# Side-chain requirements of a minibinder against a BrnT family toxin

## The starting design and its interface

The starting design was a 63-residue, three-helix minibinder that lay with its third helix against a BrnT family toxin from Calothrix elsteri. All structures and binding outcomes described here are computed predictions, unsupported by experimental measurement.

Target sequence: MKFDWDTNKAASNLSKHGVSFEEAQTVFDDSLYVDFYDPEHSVNEERYLIVGESKRGRLLIVSYTERGDSIRLISARELTRLEREIYEER

Starting binder sequence: SLYREIARAADEIARKAGDDEEKFKRYFEEAYRRFKKSLGMGKSIFYILMYHLYERRWRRRLQ

Predicted starting complex, target first:
């Protein structure tokens, strides 16, 4: 699976959320990830959300779109406390 | 607390819908209406989290 991203967005995401896109792509290696078509943000292109654990052990939500045979990362952040509690059945 | 109420709603949905995803979608809309002012998150994010929670719960009931 191939990934790409806008380098300015990656830098902004790291500054704002503390999550690199290098880490975010590792969520796709989580055998238990879940994904979802995101109609709220699919205006001019189809966007998706993925939730799962990164290789660094953090639960992330990542926004992405598909570009041919590759995945374009748009944004990534840690789950909030409420989101994590829902995800982990708390 | 809010997450415990959400968890209880997911249990109820799992019991009522089982593996029927069309029923899940209808019950999800009802749950979203109930919780949306308290959530602080968008509908798509709530959907993916609720689907995850619901799926784990009905799968456990098969054991």
């Amino acid at each position: 699976m191939k990934f790409d991203w806008d380098t300015n967005k990656a830098a902004s995401n790291l500054s704002k959320h503390g999550v690199s896109f290098e880490e975010a792509q590792t969520v796709f290696d989580d055998s238990l990830y879940v994904d979802f078509y995101d109609p709220e943000h699919s205006v001019n292109e189809e966007r998706y959300l993925i939730v799962g654990e990164s290789k660094r052990g953090r639960l992330l939500i990542v926004s992405y779109t598909e570009r041919g045979d590759s995945i374009r990362l748009i944004s990534a952040r840690e789950l909030t406390r409420l989101e994590r509690e829902i995800y982990e059945e708390r | 607390s809010l997450y415990r109420e959400i968890a209880r709603a997911a249990d109820e949905i799992a019991r009522k819908a089982g593996d029927d995803e069309e029923k899940f979608k209808r019950y999800f809309e009802e749950a979203y209406r109930r919780f949306k002012k308290s959530l602080g998150m968008g509908k798509s994010i709530f959907y993916i989290l609720m689907y995850h929670l619901y799926e784990r719960r009905w799968r456990r009931r098969l054991q």

Early in helix 3, binder Lys43 and Ser44 hydrogen-bonded to target loop residues Glu40 and Asp38, respectively. Binder Ile45, Tyr47 and Ile48 covered a largely hydrophobic patch on the target's strands that included Val34, Phe36 and Ile61. Binder Leu49, His52 and Leu53 met the target helix bearing Ile86 and Tyr87, while binder Arg56, Arg57 and Arg60 formed salt bridges with target Glu89. Tyr3 and Ile6 of binder helix 1, and Met41 in the loop preceding helix 3, also lay against that target helix.

Each candidate carried one substitution in the binder and was compared with the working design, meaning the best design up to that point.

## The loop region and the binding face of helix 3

Variant Met41Ala was predicted to be strongly affinity-lowering. The methionine had reached from the binder loop to target Leu82 and Glu83, and with alanine no reliable bound arrangement was found. A methyl group probably could not span the distance covered by the long, flexible methionine.

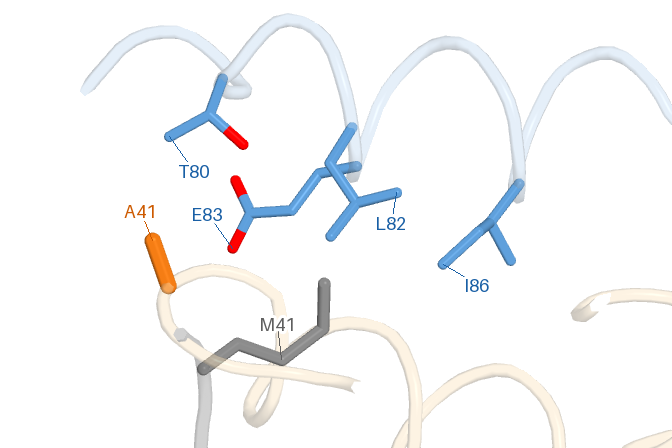
Binder Met41Ala with target Thr80, Leu82, Glu83 and Ile86; close-ups show the old side chain in gray, the new one in orange and target residues in blue. The close-ups each come from a single predicted structure, whose polar contacts are dashed; the text goes by what most predictions agree on, which may be fewer bonds.

The predicted binding verdict for Ile48Leu was steady, and isoleucine was retained. Leucine kept the contacts with target Val34, Phe36, Leu49 and Val51 but not Asp35, while binder Lys43 gained packing against target Glu40. The strand surface appeared to accept either shape of this aliphatic side chain.

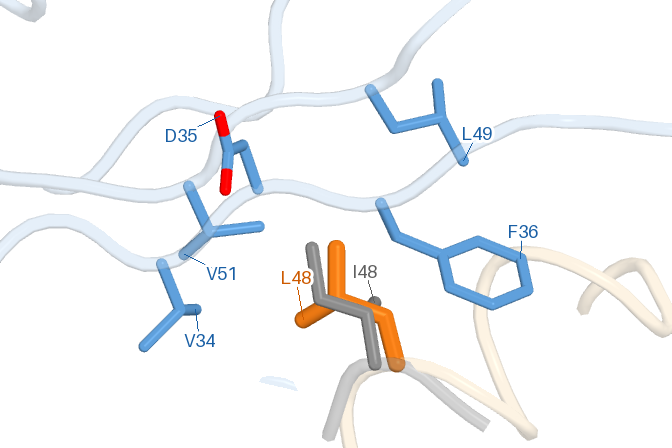
Binder Ile48Leu with target Val34, Asp35, Phe36, Leu49 and Val51.

Computationally, the binder carrying Arg56Gln bound less favorably than the working design. Arg56, late in helix 3, had formed a salt bridge with target Glu89, and the candidate could not be placed with confidence. Glutamine is polar but shorter and neutral, so lost reach or lost charge may have been responsible.

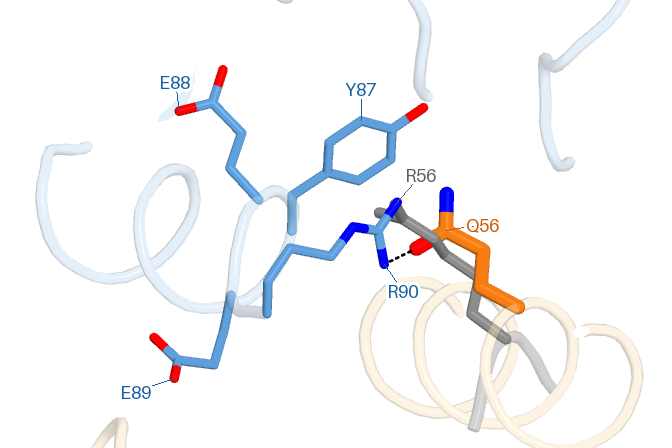
Binder Arg56Gln near target Tyr87, Glu88, Glu89 and Arg90.

With Leu49Ile, affinity for the target was expected to fall sharply. Binder Leu49 had nestled among target Glu83, Ile86 and Tyr87, whereas its isomer yielded no dependable complex. Isoleucine branches closer to the backbone, which suggests that this site depended on shape as well as hydrophobicity.

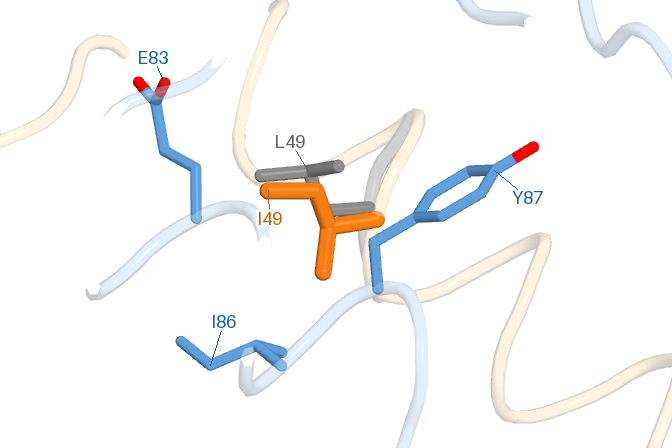
Binder Leu49Ile with target Glu83, Ile86 and Tyr87.

The predictions classed Gly42Tyr as markedly affinity-lowering. This loop glycine had only grazed target Glu40, so lost contacts did not explain why the candidate lacked a well-defined binding mode. The loop may need backbone angles that favor glycine, or may have no room for an aromatic ring.

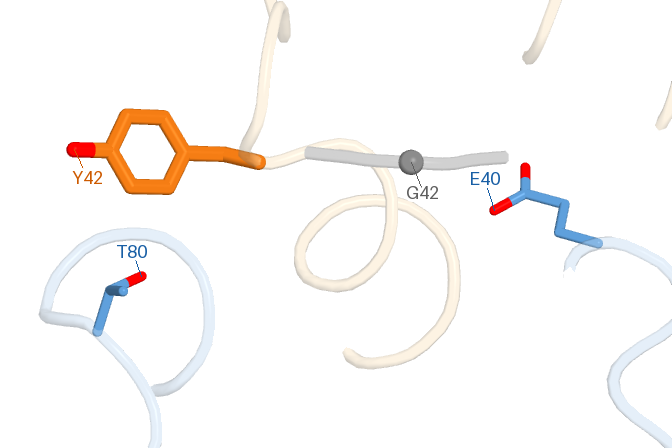
Binder Gly42Tyr, laid onto the earlier design's pose, with target Glu40 and Thr80.

For Leu39Phe, modelled binding was much worse. Leu39, in binder helix 2, had made only marginal contact with target Leu82, yet the candidate had no convincing position on the target. The larger ring might have disturbed the binder's own packing near the loop, although the contacts did not establish a cause.

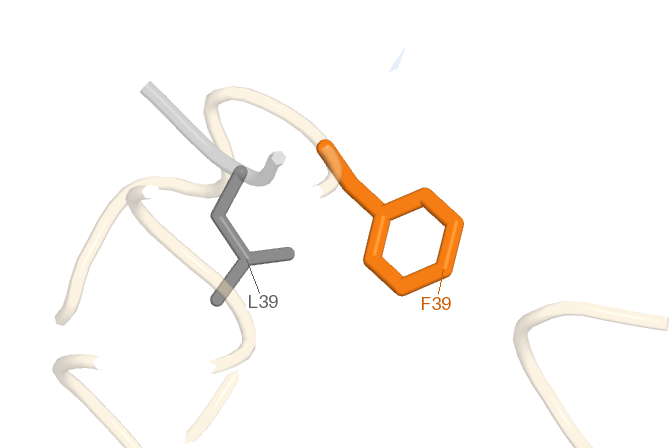
Binder Leu39Phe, with no target residue close enough to be drawn.

In the computed comparison, Arg56Met bound less well than the working design. The salt bridge to target Glu89 was no longer possible, and the bound arrangement became uncertain. Methionine retains much of arginine's length, so this result and the glutamine result together pointed to a role for the charged guanidinium group.

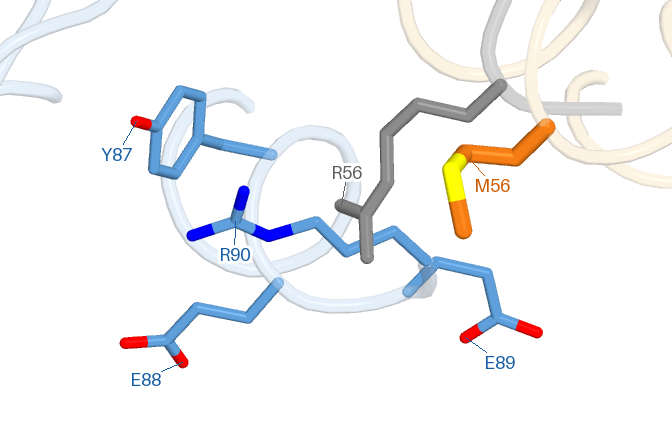
Binder Arg56Met near target Tyr87, Glu88, Glu89 and Arg90.

## Helix 3 along the target's strands and acidic tail

Glu55Lys was expected to increase affinity, and the candidate became the working design. Neither residue at this helix 3 position touched the target consistently. Nearby, binder Arg56 and Arg60 exchanged their salt bridges with target Glu89 for hydrogen bonds to the backbone of target Glu89 and Arg90, respectively. Reversing the charge plausibly suited the acidic target surface at longer range, but no direct contact demonstrated this.

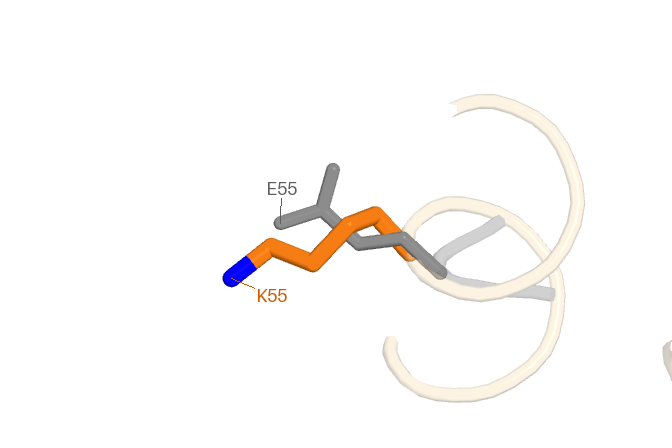
Binder Glu55Lys, with no target residue near enough to appear.

Variant Ile45Leu was predicted to be affinity-lowering. Both residues lay against target Ile61 and Glu83. However, binder Ile48 lost contact with target Asp35 and Val51, and binder His52 with target Val34, even as binder Arg56 gained packing and Arg60 a salt bridge with target Glu89. Leucine may have shifted the seating of helix 3 on the strands.

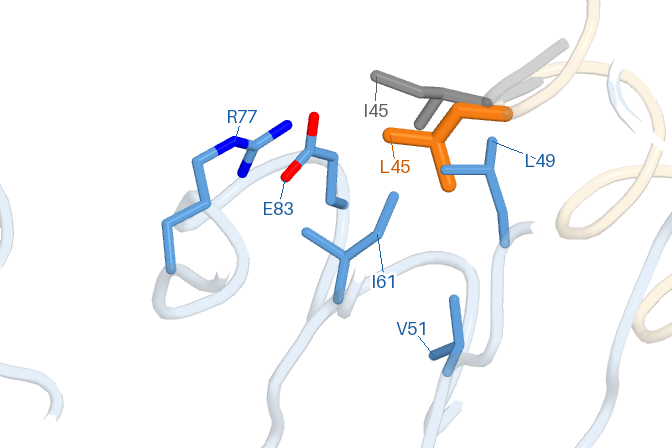
Binder Ile45Leu with target Leu49, Val51, Ile61, Arg77 and Glu83.

The computed verdict for Tyr47Ser was a large loss of binding. The tyrosine had rested on target Phe36, and serine left the complex without a trustworthy model. So small a polar side chain probably could not cover the target's aromatic ring.

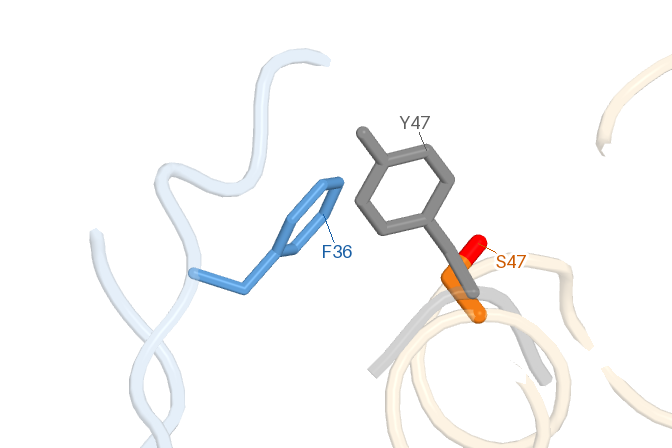
Binder Tyr47Ser, laid onto the earlier design's pose, with target Phe36.

Computationally, the Ser44Met candidate bound unfavorably relative to the working design. Methionine kept contact with target Phe36 and added Pro39, but gave up the hydrogen bond to target Asp38. Among other shifts, binder Leu2 and Leu53 gained packing on the target helix, while binder Ile48 lost target Val51 and binder Arg56 lost its bond to the target Glu89 backbone. A small hydroxyl-bearing residue apparently suited this acidic loop better than added hydrophobic bulk.

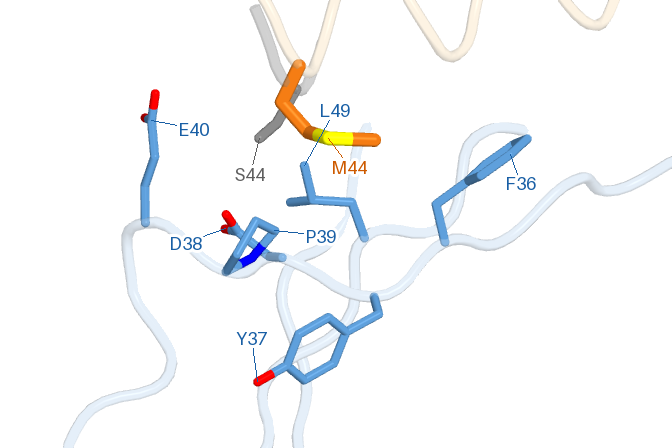
Binder Ser44Met with target Phe36, Tyr37, Asp38, Pro39 and Glu40.

With Ile45Val, affinity was predicted to rise, and the substitution was carried forward alongside Glu55Lys. Valine touched target Ile61 and Glu83 just as isoleucine had, so the contacts did not explain the gain. Taken with the leucine result, it suggested a confined site that preferred a compact, beta-branched side chain.

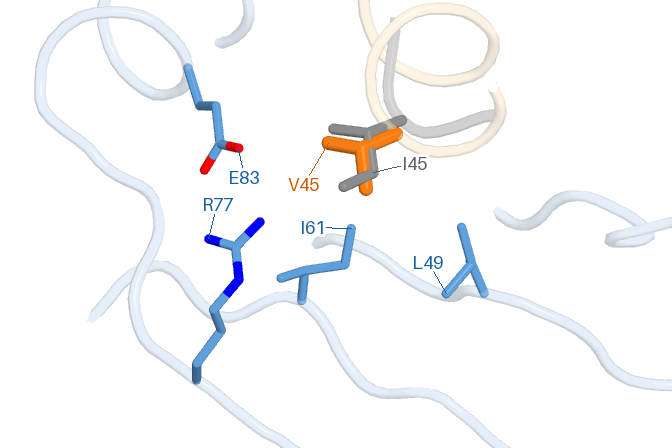
Binder Ile45Val with target Leu49, Ile61, Arg77 and Glu83.

Modelling marked Arg56His as affinity-lowering. In the working design, the arginine hydrogen-bonded to the backbone of target Tyr87 and Glu89, whereas histidine made no persistent target contact. As with glutamine and methionine, the likely shortcoming was the absence of a long, positively charged hydrogen-bond donor.

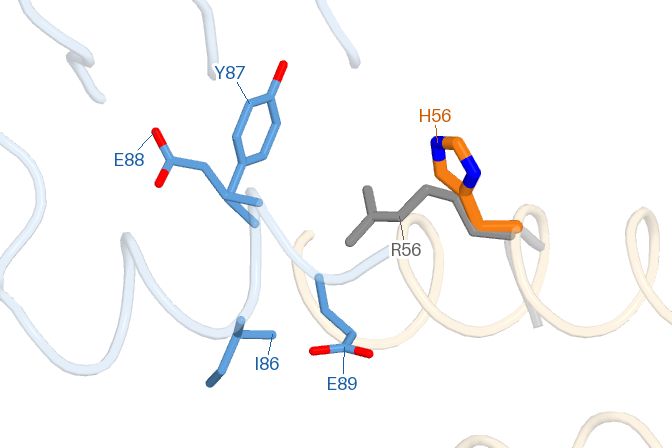
Binder Arg56His with target Ile86, Tyr87, Glu88 and Glu89.

For His52Arg, predicted binding improved, and the substitution joined the working design. Arginine, midway along helix 3, preserved the packing against target Val34 and Tyr87 and the hydrogen bond to the Tyr87 backbone. Elsewhere, binder Tyr3 gained a hydrogen bond to target Glu89. Arginine may have helped by adding positive charge near the acidic tail while still filling histidine's role.

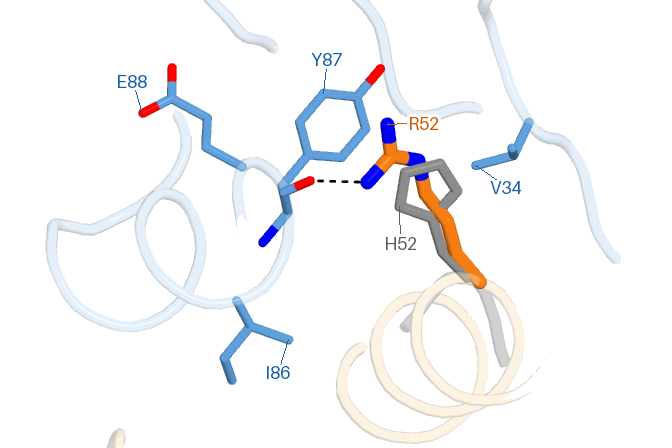
Binder His52Arg with target Val34, Ile86, Tyr87 and Glu88.

## The contact surfaces of helices 1 and 3

In the models, the binder carrying Tyr3Lys bound more favorably than the working design and replaced it. The helix 1 tyrosine had touched target Glu85, Ile86 and Glu89, hydrogen-bonding to the last, while lysine touched only Glu85. Binder Leu2 and Ala7 gained contacts with target Leu82 and Glu89, respectively, and binder Arg57 lost its packing on Glu89. A slimmer, cationic residue may have let helix 1 settle against this acidic surface, although the lysine formed no salt bridge.

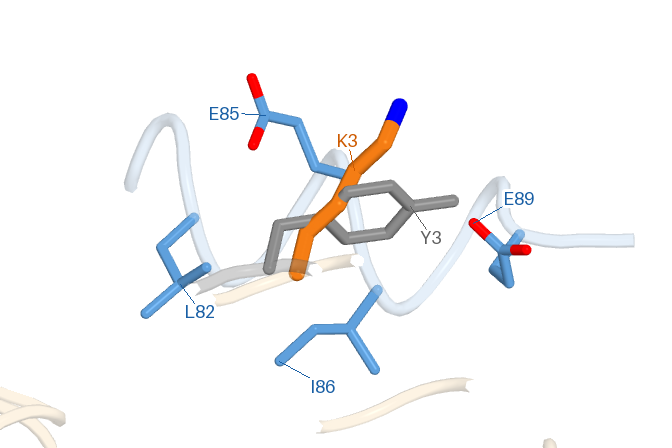
Binder Tyr3Lys with target Leu82, Glu85, Ile86 and Glu89.

Leu49Arg was expected to decrease affinity greatly. Leucine's packing against target Glu83, Ile86 and Tyr87 gave way to a complex that could not be modelled reliably. Despite the neighboring glutamate, a long, charged side chain seemed ill suited to a site that had not tolerated even isoleucine.

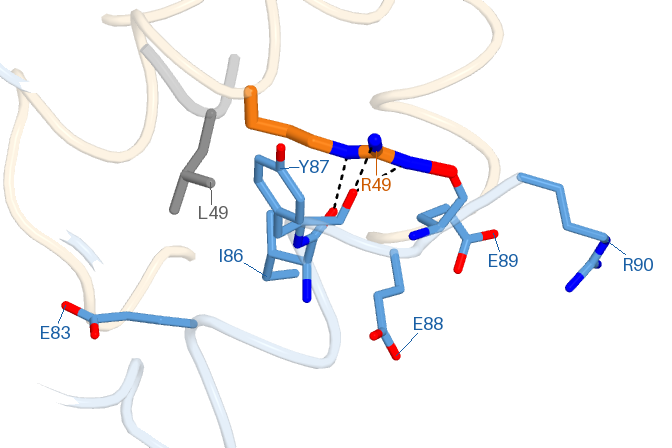
Binder Leu49Arg with target Glu83 and Ile86 through Arg90.

Variant Lys43Asn was computed to be affinity-lowering. Lys43 had bonded to target Glu40 through its own backbone, yet asparagine held no stable target contact. Binder Leu2, Ile6 and Met41 lost contacts with target Leu82 or Ile86, which binder Leu39 and Phe46 picked up. The lysine's charge may have helped to position the start of helix 3 beside the acidic loop.

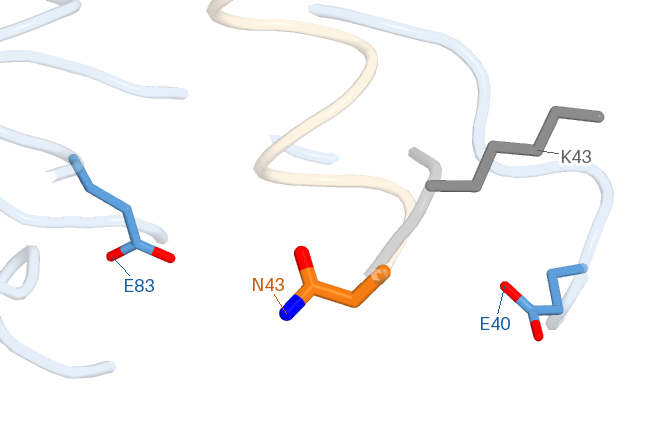
Binder Lys43Asn with target Glu40 and Glu83.

The predicted verdict for Arg60Gln was essentially unchanged binding, and arginine was kept. Arg60 had lain against target Arg90 and hydrogen-bonded to its backbone, whereas glutamine scarcely reached it. Binder Leu2 also lost contact with target Leu82. These peripheral interactions apparently contributed little.

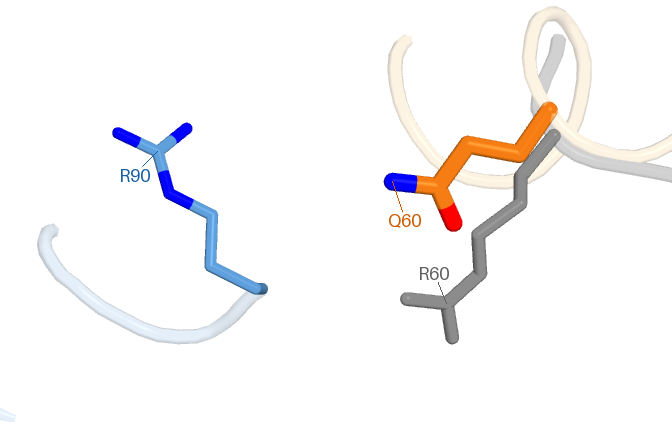
Binder Arg60Gln with target Arg90.

Computationally, the Tyr47Arg candidate bound more favorably than the working design, and it was adopted. Arginine maintained the contact with target Phe36, extended to Pro39 and formed a salt bridge with Glu40. Binder Phe24 and Lys25, in helix 2, also came against target Phe36, and binder Lys43 against target Glu40, while binder Leu2 left target Leu82. Unlike serine, arginine presumably had the length to cover the ring, and its charge complemented the loop beyond.

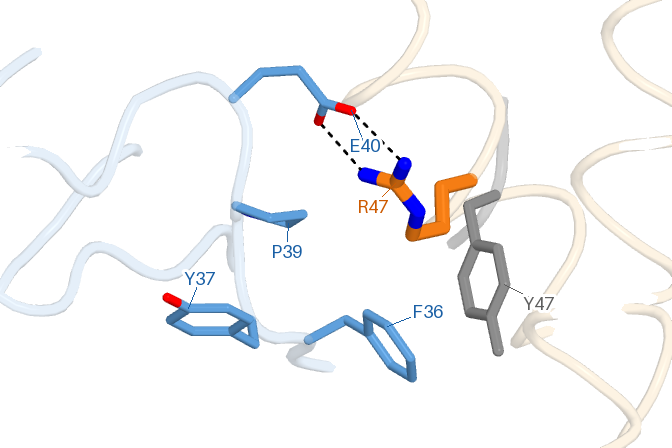
Binder Tyr47Arg with target Phe36, Tyr37, Pro39 and Glu40.

## The interface as a whole

The best design combined Tyr3Lys, Ile45Val, Tyr47Arg, His52Arg and Glu55Lys. It was predicted to bind far better than the starting design, and its interface was modelled with confidence.

Final binder sequence: SLKREIARAADEIARKAGDDEEKFKRYFEEAYRRFKKSLGMGKSVFRILMYRLYKRRWRRRLQ

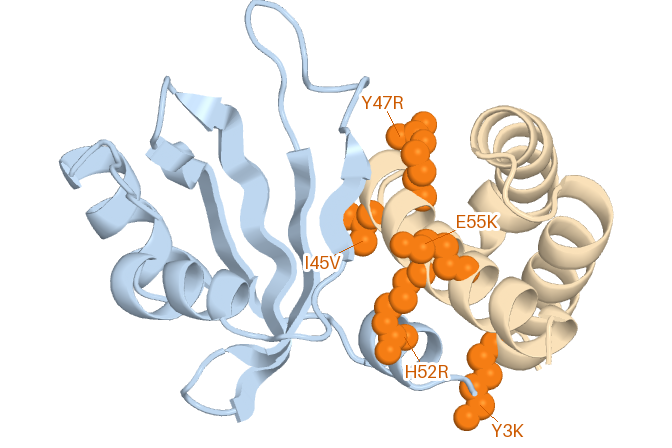
The final complex, with the target in pale blue, the binder in pale orange and side chains that differ from the start as orange spheres.

The predictions favored a closely fitted hydrophobic center. On the binder, this meant valine at position 45 against target Ile61, isoleucine or leucine at 48 across the target's strands, leucine at 49 against the target helix, and methionine at 41 reaching target Leu82 and Glu83.

Around that center, they favored positive charge, consistent with the target's acidic loop and C-terminal region. The preferred binder residues were lysine at 3, 43 and 55 and arginine at 47 and 52, where a long side chain could also pack against target Phe36 or Tyr87. Arginine at 56 outperformed every replacement tried, although it was not among the final design's direct contacts. Serine at 44 supplied hydrogen bonds to target Asp38 and Glu40, while binder position 60 tolerated glutamine.

The predictions disfavored very short side chains at binder positions 41 and 47, added bulk at 39, 42 and 44, leucine at 45, and loss of the basic residue at 43 or 56. Their preference for positive charge did not extend to binder position 49, where arginine, like isoleucine, carried a large predicted cost.